# Minibinder mutations against a bacterial DUF1638 domain-containing protein

Target sequence: MNGDTGRRPLGLVACGALVRNVIELTRRRGWDADVHGIAATHHLRPARIAEAVEAKLAELDGRYDRVVVVYGDCGTVGALDRVLARHGAVRPEGPHCYEMYAGDDFGPLVAERDGGTYVLTDWLVRNWERAVVRSLGLDRRPSLSGAYFGGFRRVLHLRQAPDPALDDKARGIAASLGLPLETRDTGLGDLERRLVSLVEG

Starting binder, 76 residues: MSKVDKEIFSEKYKKKLGRKYGVDIEVVKDLLWDLKEDFLNRYGLKEDNLTEKQEDEIIEYVKEKAEKVLRERRQQ

The predicted pose of the binder on its target:
């Protein structure tokens, strides 16, 4: 590639579940960045996350001075970090993407109720049908809900922005699981702080 | 395949937005899908029970909002 004069300063690689937040951050912070995505459906399969990120980084090779991968470890047990090291990319710290909204509060929040907390975000509430119901086959085999959700004692909605229609849907989701719903307003939480530190610091 | 899905997820439209605003096609796809779900949730609509007028409204909303989000990113 003819890259001697054409490298862009920043490439951001984001999970589809975070893409609206990342776009908003680039706008608010004035970052001169291209945003690249990876399908949100890889959430449930950690090995596919590391593979998808590596394929994207290979595609972007030589195009950016810096590449930031907007993912936590996401259950890859270090596989993602090895991919990043091979490609000279970095990511925000933390165990997974939803943790970033709550930051330091995440551990205590999910430990409540003996660890029986199922976490929703605004994105997951909006996309419940495709991201969870269809992905886990619950539309075809509703009885599997007990296998996936039977160990939970509450649903916790980490809410990025107030939205009454979304609140109603989150209540419906919790009711469908037979679980109480609790809500915490997070905004973008530590996602913004961690990305600002990586990009601006 | 619904009229909404055919319009907003067409390869031509996704590529147009991607080239115009410097984002890849997966970002465009996820944004369009999220905006469709946002409209459906906001107005209590279900995809299998839409009138043709509601389909046109969703298409218009999603296209306008996606362009606004992507354009505002670049016009900082």
């Amino acid at each position: 590639m003819n890259g001697d004069t054409g490298r862009r300063p920043l490439g951001l690689v984001a999970c589809g579940a975070l893409v609206r937040n990342v776009i908003e951050l680039t706008r608010r912070r004035g970052w001169d960045a291209d945003v690249h995505g990876i399908a949100a459906t890889h959430h449930l399969r950690p090995a596919r996350i590391a593979e998808a990120v590596e394929a994207k980084l290979a595609e972007l090779d030589g195009r950016y001075d810096r590449v930031v991968v907007v993912y936590g470890d996401c259950g890859t047990v270090g596989a993602l970090d090895r991919v990043l090291a091979r490609h000279g990319a970095v990511r925000p710290e933390g165990p997974h993407c939803y943790e970033m909204y709550a930051g330091d509060d995440f551990g205590p929040l999910v430990a409540e109720r003996d660890g029986g907390t199922y976490v929703l975000t605004d994105w997951l509430v909006r996309n419940w049908e495709r991201a969870v119901v269809r992905s886990l086959g619950l539309d075809r085999r509703p009885s599997l809900s007990g296998a996936y959700f039977g160990g939970f004692r509450r649903v916790l909605h980490l809410r990025q922005a107030p939205d009454p229609a979304l609140d109603d849907k989150a209540r419906g989701i919790a009711a469908s699981l037979g679980l109480p719903l609790e809500t915490r307003d997070t905004g973008l939480g530590d996602l913004e702080r961690r990305l600002v530190s990586l990009v601006e610091g | 395949m619904s009229k909404v899905d055919k319009e907003i997820f067409s390869e031509k439209y996704k590529k147009k937005l991607g080239r115009k605003y410097g984002v890849d096609i997966e970002v465009v796809k996820d944004l369009l899908w999220d905006l469709k779900e946002d409209f459906l949730n906001r107005y209590g609509l279900k995809e299998d029970n839409l009138t043709e007028k509601q389909e046109d409204e969703i298409i218009e909303y999603v296209k306008e909002k996606a362009e606004k989000v992507l354009r505002e990113r670049r016009q900082q």

The site on the target includes a strand running from Asp34 to Ile38, a helix bearing Val19, Arg20 and Ile23, and a polar patch around Arg126, Asn127 and Arg130. The binder faces it with its third and fourth helices and the loop before the third. All structures and outcomes here are computed predictions, untested by experiment.

Each mutant is made from and compared with the current lead, initially the starting binder.

## Leu31 to Ile

Leu31, in the binder's third helix, rests against target Arg20. What is the likely effect of changing it to Ile?

Prediction: Likely no real change in binding, and Leu31 stays. Ile is similar in size and hydrophobicity, but the mutant's placement is too uncertain to compare contacts.

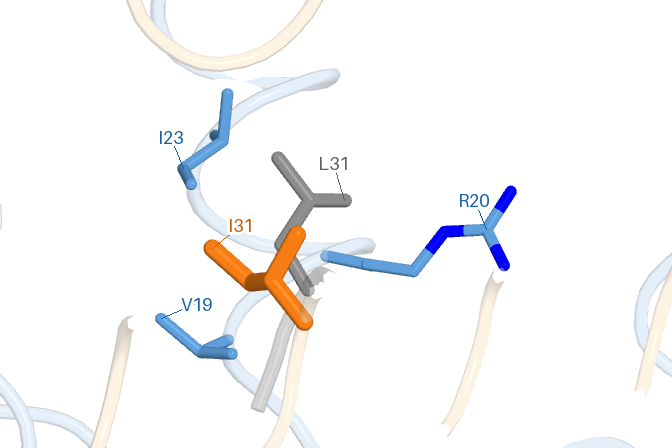
Leu31 to Ile, with the old side chain gray, the new one orange, and target Val19, Arg20 and Ile23 blue. Here and below, any dashes link polar atoms that lie close in one sampled model; the description keeps to bonds found in a majority of the models.

## Glu26 to Ile and Arg73 to Leu

Binder Glu26, in the third helix, touches target Gly37. Binder Arg73, in the fourth, meets target Ile23 and hydrogen bonds to the Ala33 backbone. Do Ile26 and Leu73 together strengthen, weaken or preserve binding?

Prediction: They strengthen it, by this estimate, and both are carried forward. Ile26 reaches target Ile38 as well as Gly37, while Leu73 lies against target Ile23, Thr26 and Val35. Binder Val69 also meets target Ile23, though binder Asp30 loses its salt bridge to target Arg130. Broader nonpolar contact probably helps, but neither mutation can be credited alone.

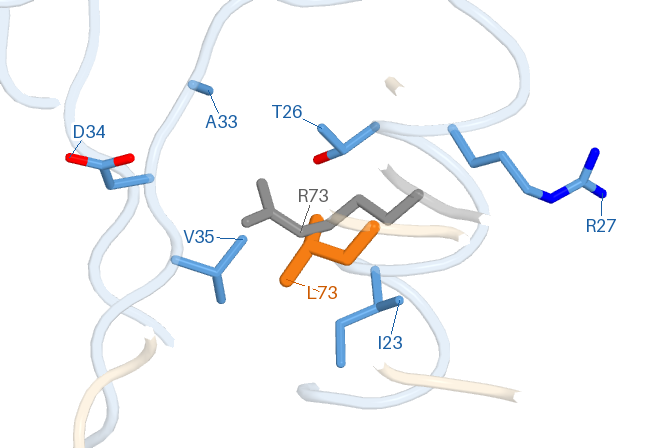
Arg73 to Leu beside target Ile23, Thr26, Ala33 and Val35.

## Asp24 to Glu

Asp24, in the binder's loop, touches and hydrogen bonds to target His36 and forms a salt bridge with Lys56, near the like-charged Glu59. Is Glu worth putting here?

Prediction: Probably not; binding is predicted to fall sharply. The mutant has no reliable placement. Since the charge is unchanged, the extra methylene may push the carboxylate out of position.

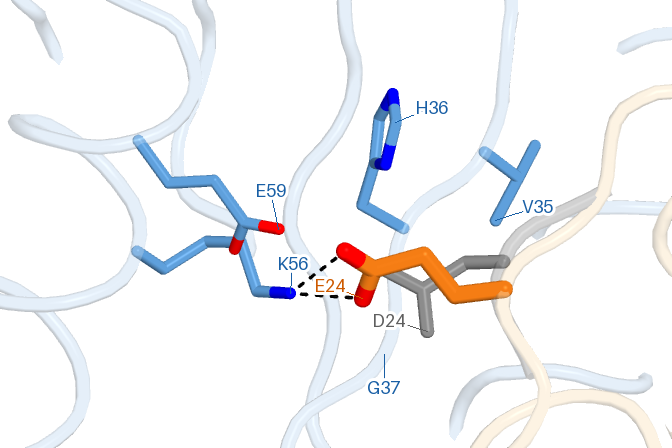
Asp24 to Glu beside target His36, Lys56 and Glu59.

## Trp33 to Glu and Leu73 to Phe

Binder Trp33, in the third helix, lies against target Arg130, and binder Leu73 against target Ile23, Thr26 and Val35. Would Glu33 with Phe73 disrupt binding?

Prediction: Yes, modelled binding weakens, and neither is kept. Glu33 adds a salt bridge to Arg130, and Phe73 retains leucine's partners. However, binder Val69 and Glu72 lose touch with target Ile23 and Arg27, respectively. The larger ring may shift the fourth helix, though the two mutations' effects cannot be separated.

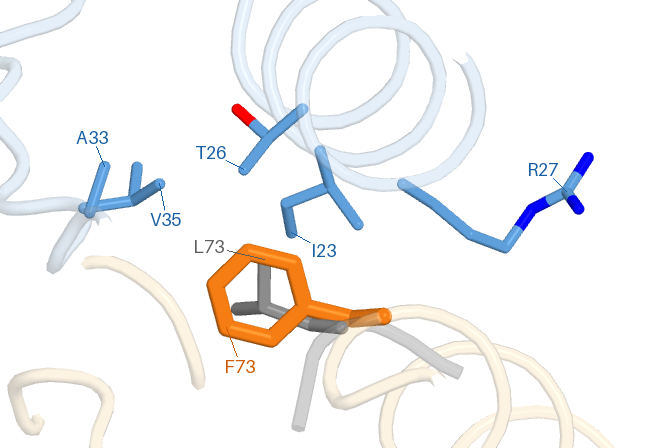
Leu73 to Phe beside target Ile23, Thr26 and Val35.

## Leu35 to Ser and Gln76 to Ser

Binder Leu35, in the third helix, only grazes target Arg20, and the binder's terminal Gln76 brushes the target around Gly30. Does changing both to Ser favour or disfavour binding?

Prediction: It strongly disfavours computed binding, leaving no dependable model of the complex. Such faint contacts do not explain the loss. Leu35 may support the binder's own fold, but it is not tested alone.

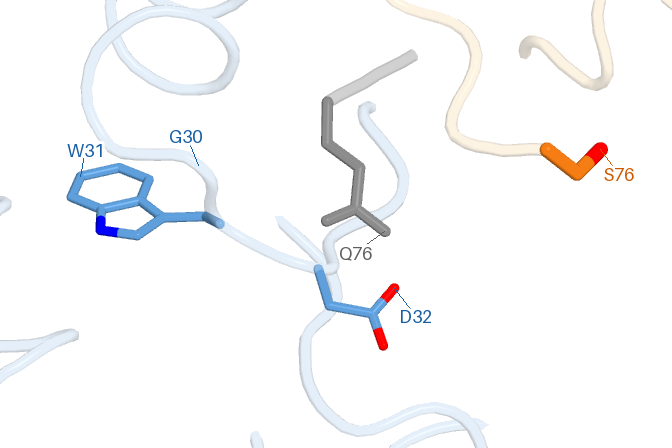
Gln76 to Ser, laid onto the current lead's pose, beside target Gly30, Trp31 and Asp32.

## Ile26 to His

Binder Ile26 sits against Gly37 and Ile38 of the target strand. What is the likely effect of His here?

Prediction: Likely a loss in binding. His26 keeps the Gly37 contact but loses Ile38, suggesting that its rigid ring fits the strand less well.

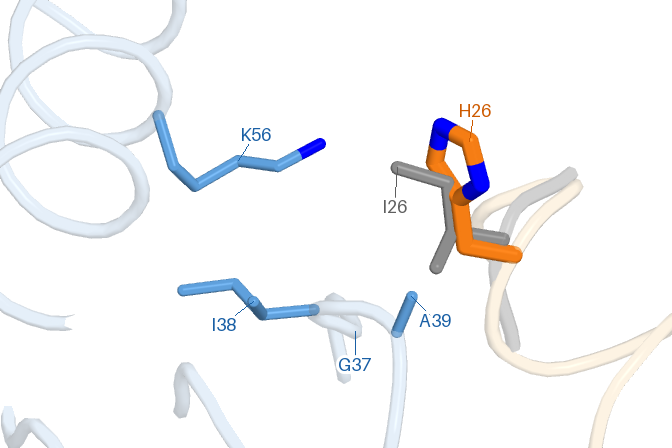
Ile26 to His beside target Gly37, Ile38 and Ala39.

## Asp24 to Gln

Binder Asp24 engages target His36 and Lys56. Does Gln in its place strengthen, weaken or preserve binding?

Prediction: It weakens binding greatly, by this estimate, and the mutant cannot be positioned with confidence. Gln is longer and uncharged, so it gives up the salt bridge and probably the hydrogen bond geometry too.

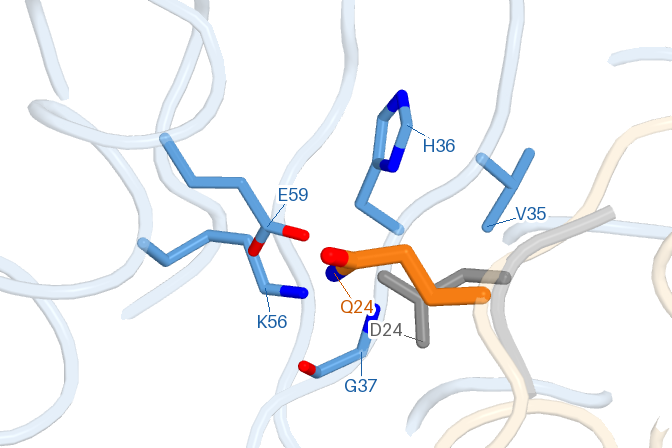
Asp24 to Gln, laid onto the current lead's pose, beside target His36, Lys56 and Glu59.

## Ile26 to Gln

Binder Ile26 offers a nonpolar surface to target Gly37 and Ile38. Is a change to Gln worthwhile?

Prediction: Not for binding; no real change is expected, and Ile26 stays. Gln26 touches both residues and target Ala39. Taken with the His mutant, this suggests that reaching Ile38 matters more than being hydrophobic.

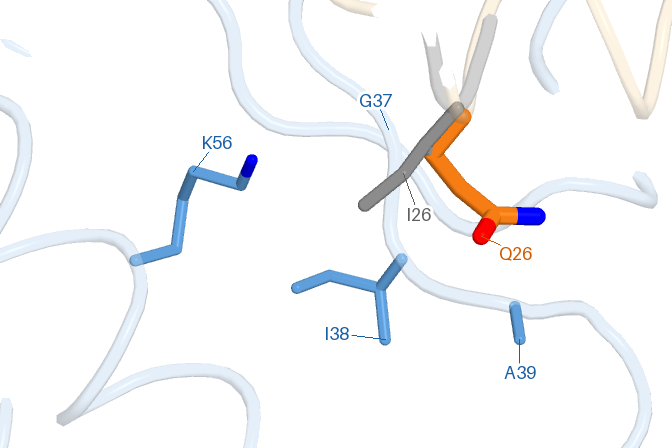
Ile26 to Gln beside target Gly37, Ile38 and Ala39.

## Asp24 to Ile and Asn41 to Ser

Binder Asp24 pairs with target His36 and Lys56. Binder Asn41, late in the third helix, hydrogen bonds to target Lys169 and the Arg126 backbone. Would Ile24 with Ser41 disrupt binding?

Prediction: Yes, severe disruption is expected, and no trustworthy bound arrangement emerges. Ile cannot make aspartate's polar contacts, which may be cause enough. The part played by Ser41 is unknown.

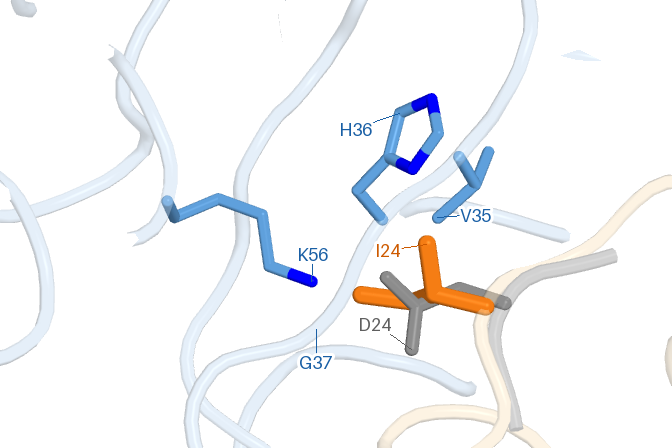
Asp24 to Ile, laid onto the current lead's pose, beside target His36 and Lys56.

## Val69 to Ile

Val69, in the binder's fourth helix, contacts target Ile23. Does Ile here favour or disfavour binding?

Prediction: It favours modelled binding, and Ile69 joins the current lead. The contacts do not show why: Ile69 only skims target Arg20 and Ile23, while binder Glu72 and Leu73 lose target Arg27 and Val35, respectively. Better packing within the binder is one possibility.

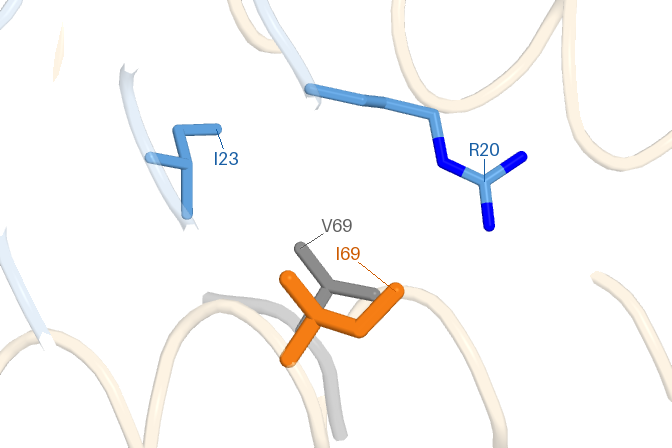
Val69 to Ile beside target Arg20 and Ile23.

## Asp24 to Gly and Glu47 to Pro

Binder Asp24 bonds with target His36 and Lys56, while Glu47, in a later binder loop, has only glancing contact with target Arg134. What is the likely effect of Gly24 with Pro47?

Prediction: Likely a large loss in binding, with the binder's position left uncertain. Losing the Asp24 carboxylate is a plausible cause, although proline could also distort its own loop.

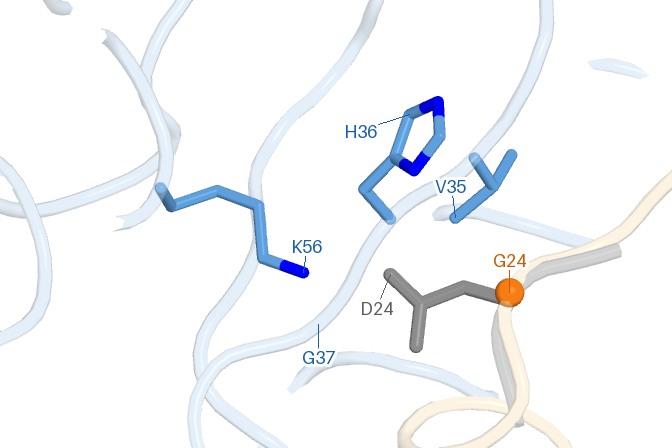
Asp24 to Gly beside target His36, Gly37 and Lys56.

## Val27 to Ala

Val27, early in the binder's third helix, presses against target Val19, Val35 and His36. Does Ala strengthen, weaken or preserve binding?

Prediction: It strengthens binding, by this estimate, and is carried forward. Ala27 retains only Val19, but the neighbouring loop gains contacts. Binder Gly22 forms a backbone hydrogen bond with target Val35, binder Val23 leans on that same residue, and binder Asp24 bonds to the backbone of target Gly37. A smaller side chain apparently lets the loop settle against the strand.

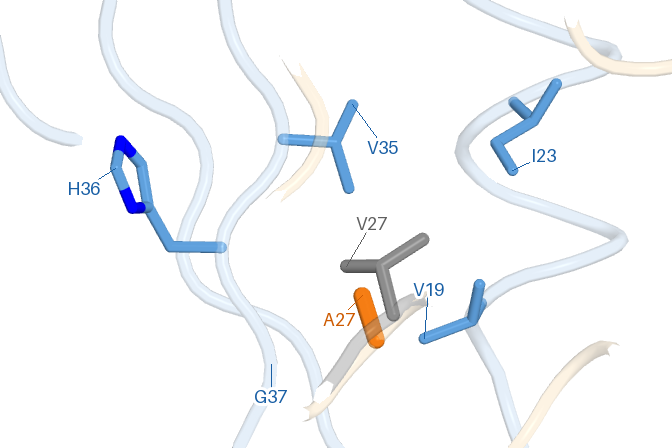
Val27 to Ala beside target Val19, Val35 and His36.

## Trp33 to Gln

Binder Trp33 rests on target Arg130. Is Gln worth substituting?

Prediction: Not for binding, which is expected to stay about the same, so Trp33 remains. Gln33 still touches Arg130, suggesting that the aromatic ring is dispensable. Binder Asp30 loses its salt bridge to target Arg130, which the current lead has regained, while binder Glu72 forms one with target Arg27.

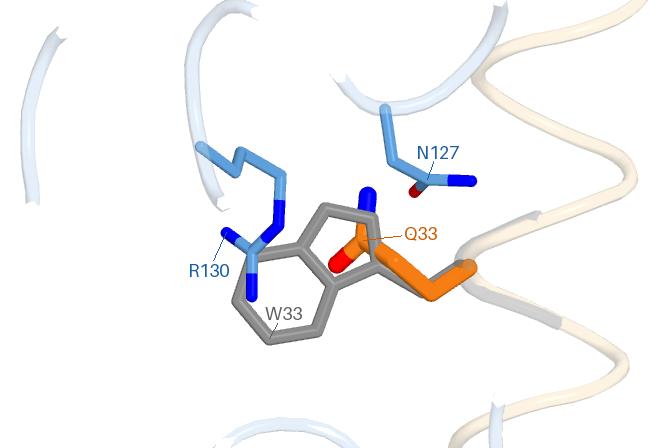
Trp33 to Gln beside target Asn127 and Arg130.

## Asp38 to Trp

Asp38, in the binder's third helix, touches target Arg126 and lies near the like-charged target Asp163. Would Trp here disrupt binding?

Prediction: Yes, predicted binding drops steeply. Trp38 keeps the Arg126 contact and hydrogen bonds to Asp163, but binder Asp30 and Asp34 no longer fit snugly against target Ala40 and Arg20, respectively. The bulky ring may displace the helix, outweighing any relief of charge repulsion.

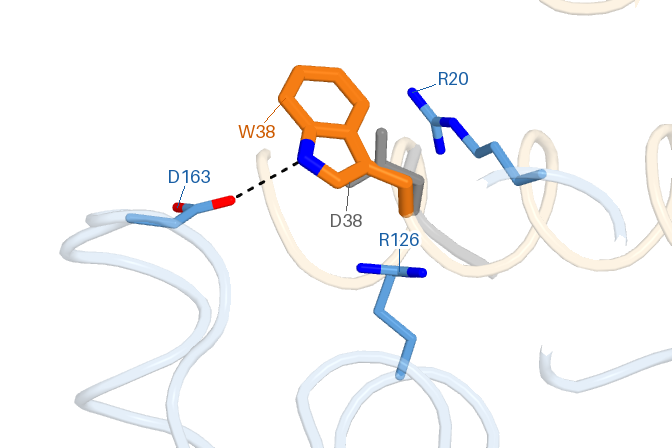
Asp38 to Trp beside target Arg20, Arg126 and Asp163.

## Asp24 to Thr

Binder Asp24 now hydrogen bonds to the target backbone at Val35 and Gly37, besides meeting His36 and Lys56. Does Thr favour or disfavour binding?

Prediction: It heavily disfavours computed binding, and no bound position can be assigned reliably. Thr is short and polar but branched and neutral. Alongside the Glu and Gln mutants, this implies that both shape and charge matter here.

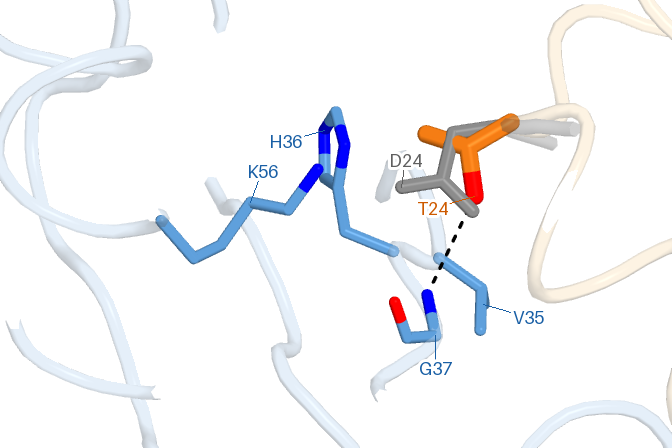
Asp24 to Thr beside target Val35, His36, Gly37 and Lys56.

## Asp30 to Glu

Asp30, in the binder's third helix, touches target Gly16 and Ala40, hydrogen bonds to the Ala40 backbone and forms a salt bridge with Arg130. What is the likely effect of Glu?

Prediction: Likely a gain in binding, and Glu30 is kept. It preserves all these interactions. Binder Ala27 gains target Val35 and His36, and binder Leu73 gains target Arg27, though binder Ile26 loses a contact with target Ala39. The longer side chain may let the binder seat better while holding the same partners.

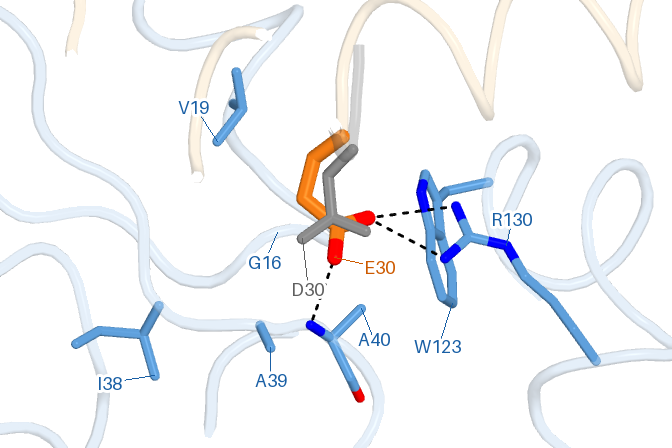
Asp30 to Glu beside target Gly16, Ala40 and Arg130.

## Asp34 to His

Asp34, midway along the binder's third helix, forms salt bridges with target Arg20 and Arg126 and a hydrogen bond with Asn127. Does His strengthen, weaken or preserve binding?

Prediction: It weakens binding drastically, by this estimate, and the complex is too uncertain to read. A larger, mostly neutral ring probably cannot replace a carboxylate between arginines, so Asp34 stays.

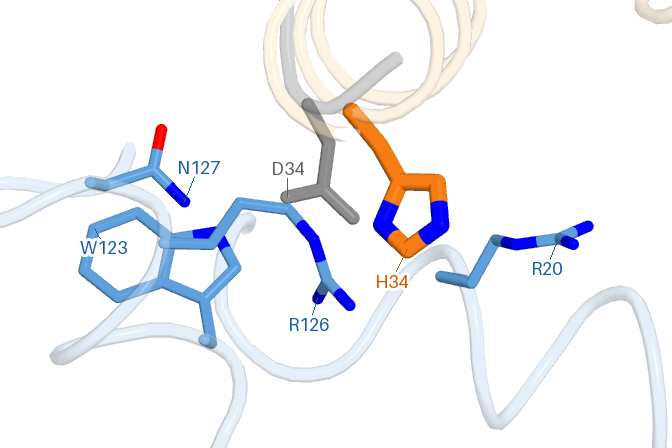
Asp34 to His beside target Arg20, Arg126 and Asn127.

## The final design and what the target wants

The best design overall combines Glu26 to Ile, Val27 to Ala, Asp30 to Glu, Val69 to Ile and Arg73 to Leu. It is predicted to bind far better than the start, with a confidently modelled interface.

Final sequence: MSKVDKEIFSEKYKKKLGRKYGVDIIAVKELLWDLKEDFLNRYGLKEDNLTEKQEDEIIEYVKEKAEKILRELRQQ

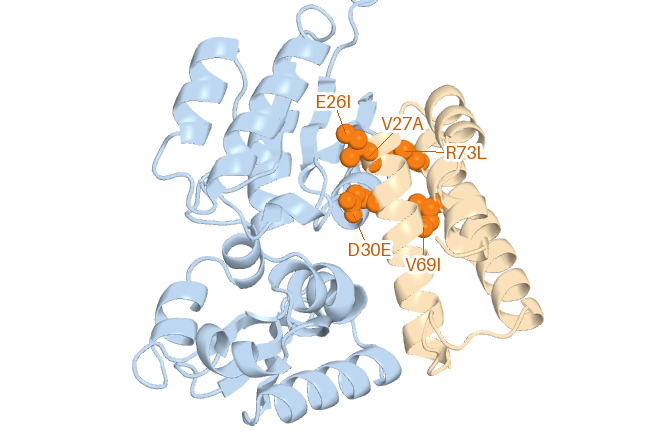
The final complex, with the target pale blue, the binder pale orange and side chains that differ from the start as orange spheres.

The predictions favour well-placed acidic side chains on the binder: Asp24 at target His36 and Lys56, Asp34 between target Arg20 and Arg126, and Glu30 at target Ala40 and Arg130. The preferred length depends on the position, since Glu improves on Asp at 30 and does far worse at 24.

Around these, they favour a small Ala at binder position 27, which seems to let the loop pair with the target strand, and Ile or Gln at 26 to reach target Ile38. The fourth helix does best with aliphatic Ile69 and Leu73 near target Ile23, although Leu73 is never tested alone. Binder position 33 accepts Trp or Gln.

The predictions argue against replacing binder Asp24, placing His at 26 or 34, or putting bulky Trp at 38. They also disfavour Glu33 with Phe73 and Ser35 with Ser76, each judged only as a pair.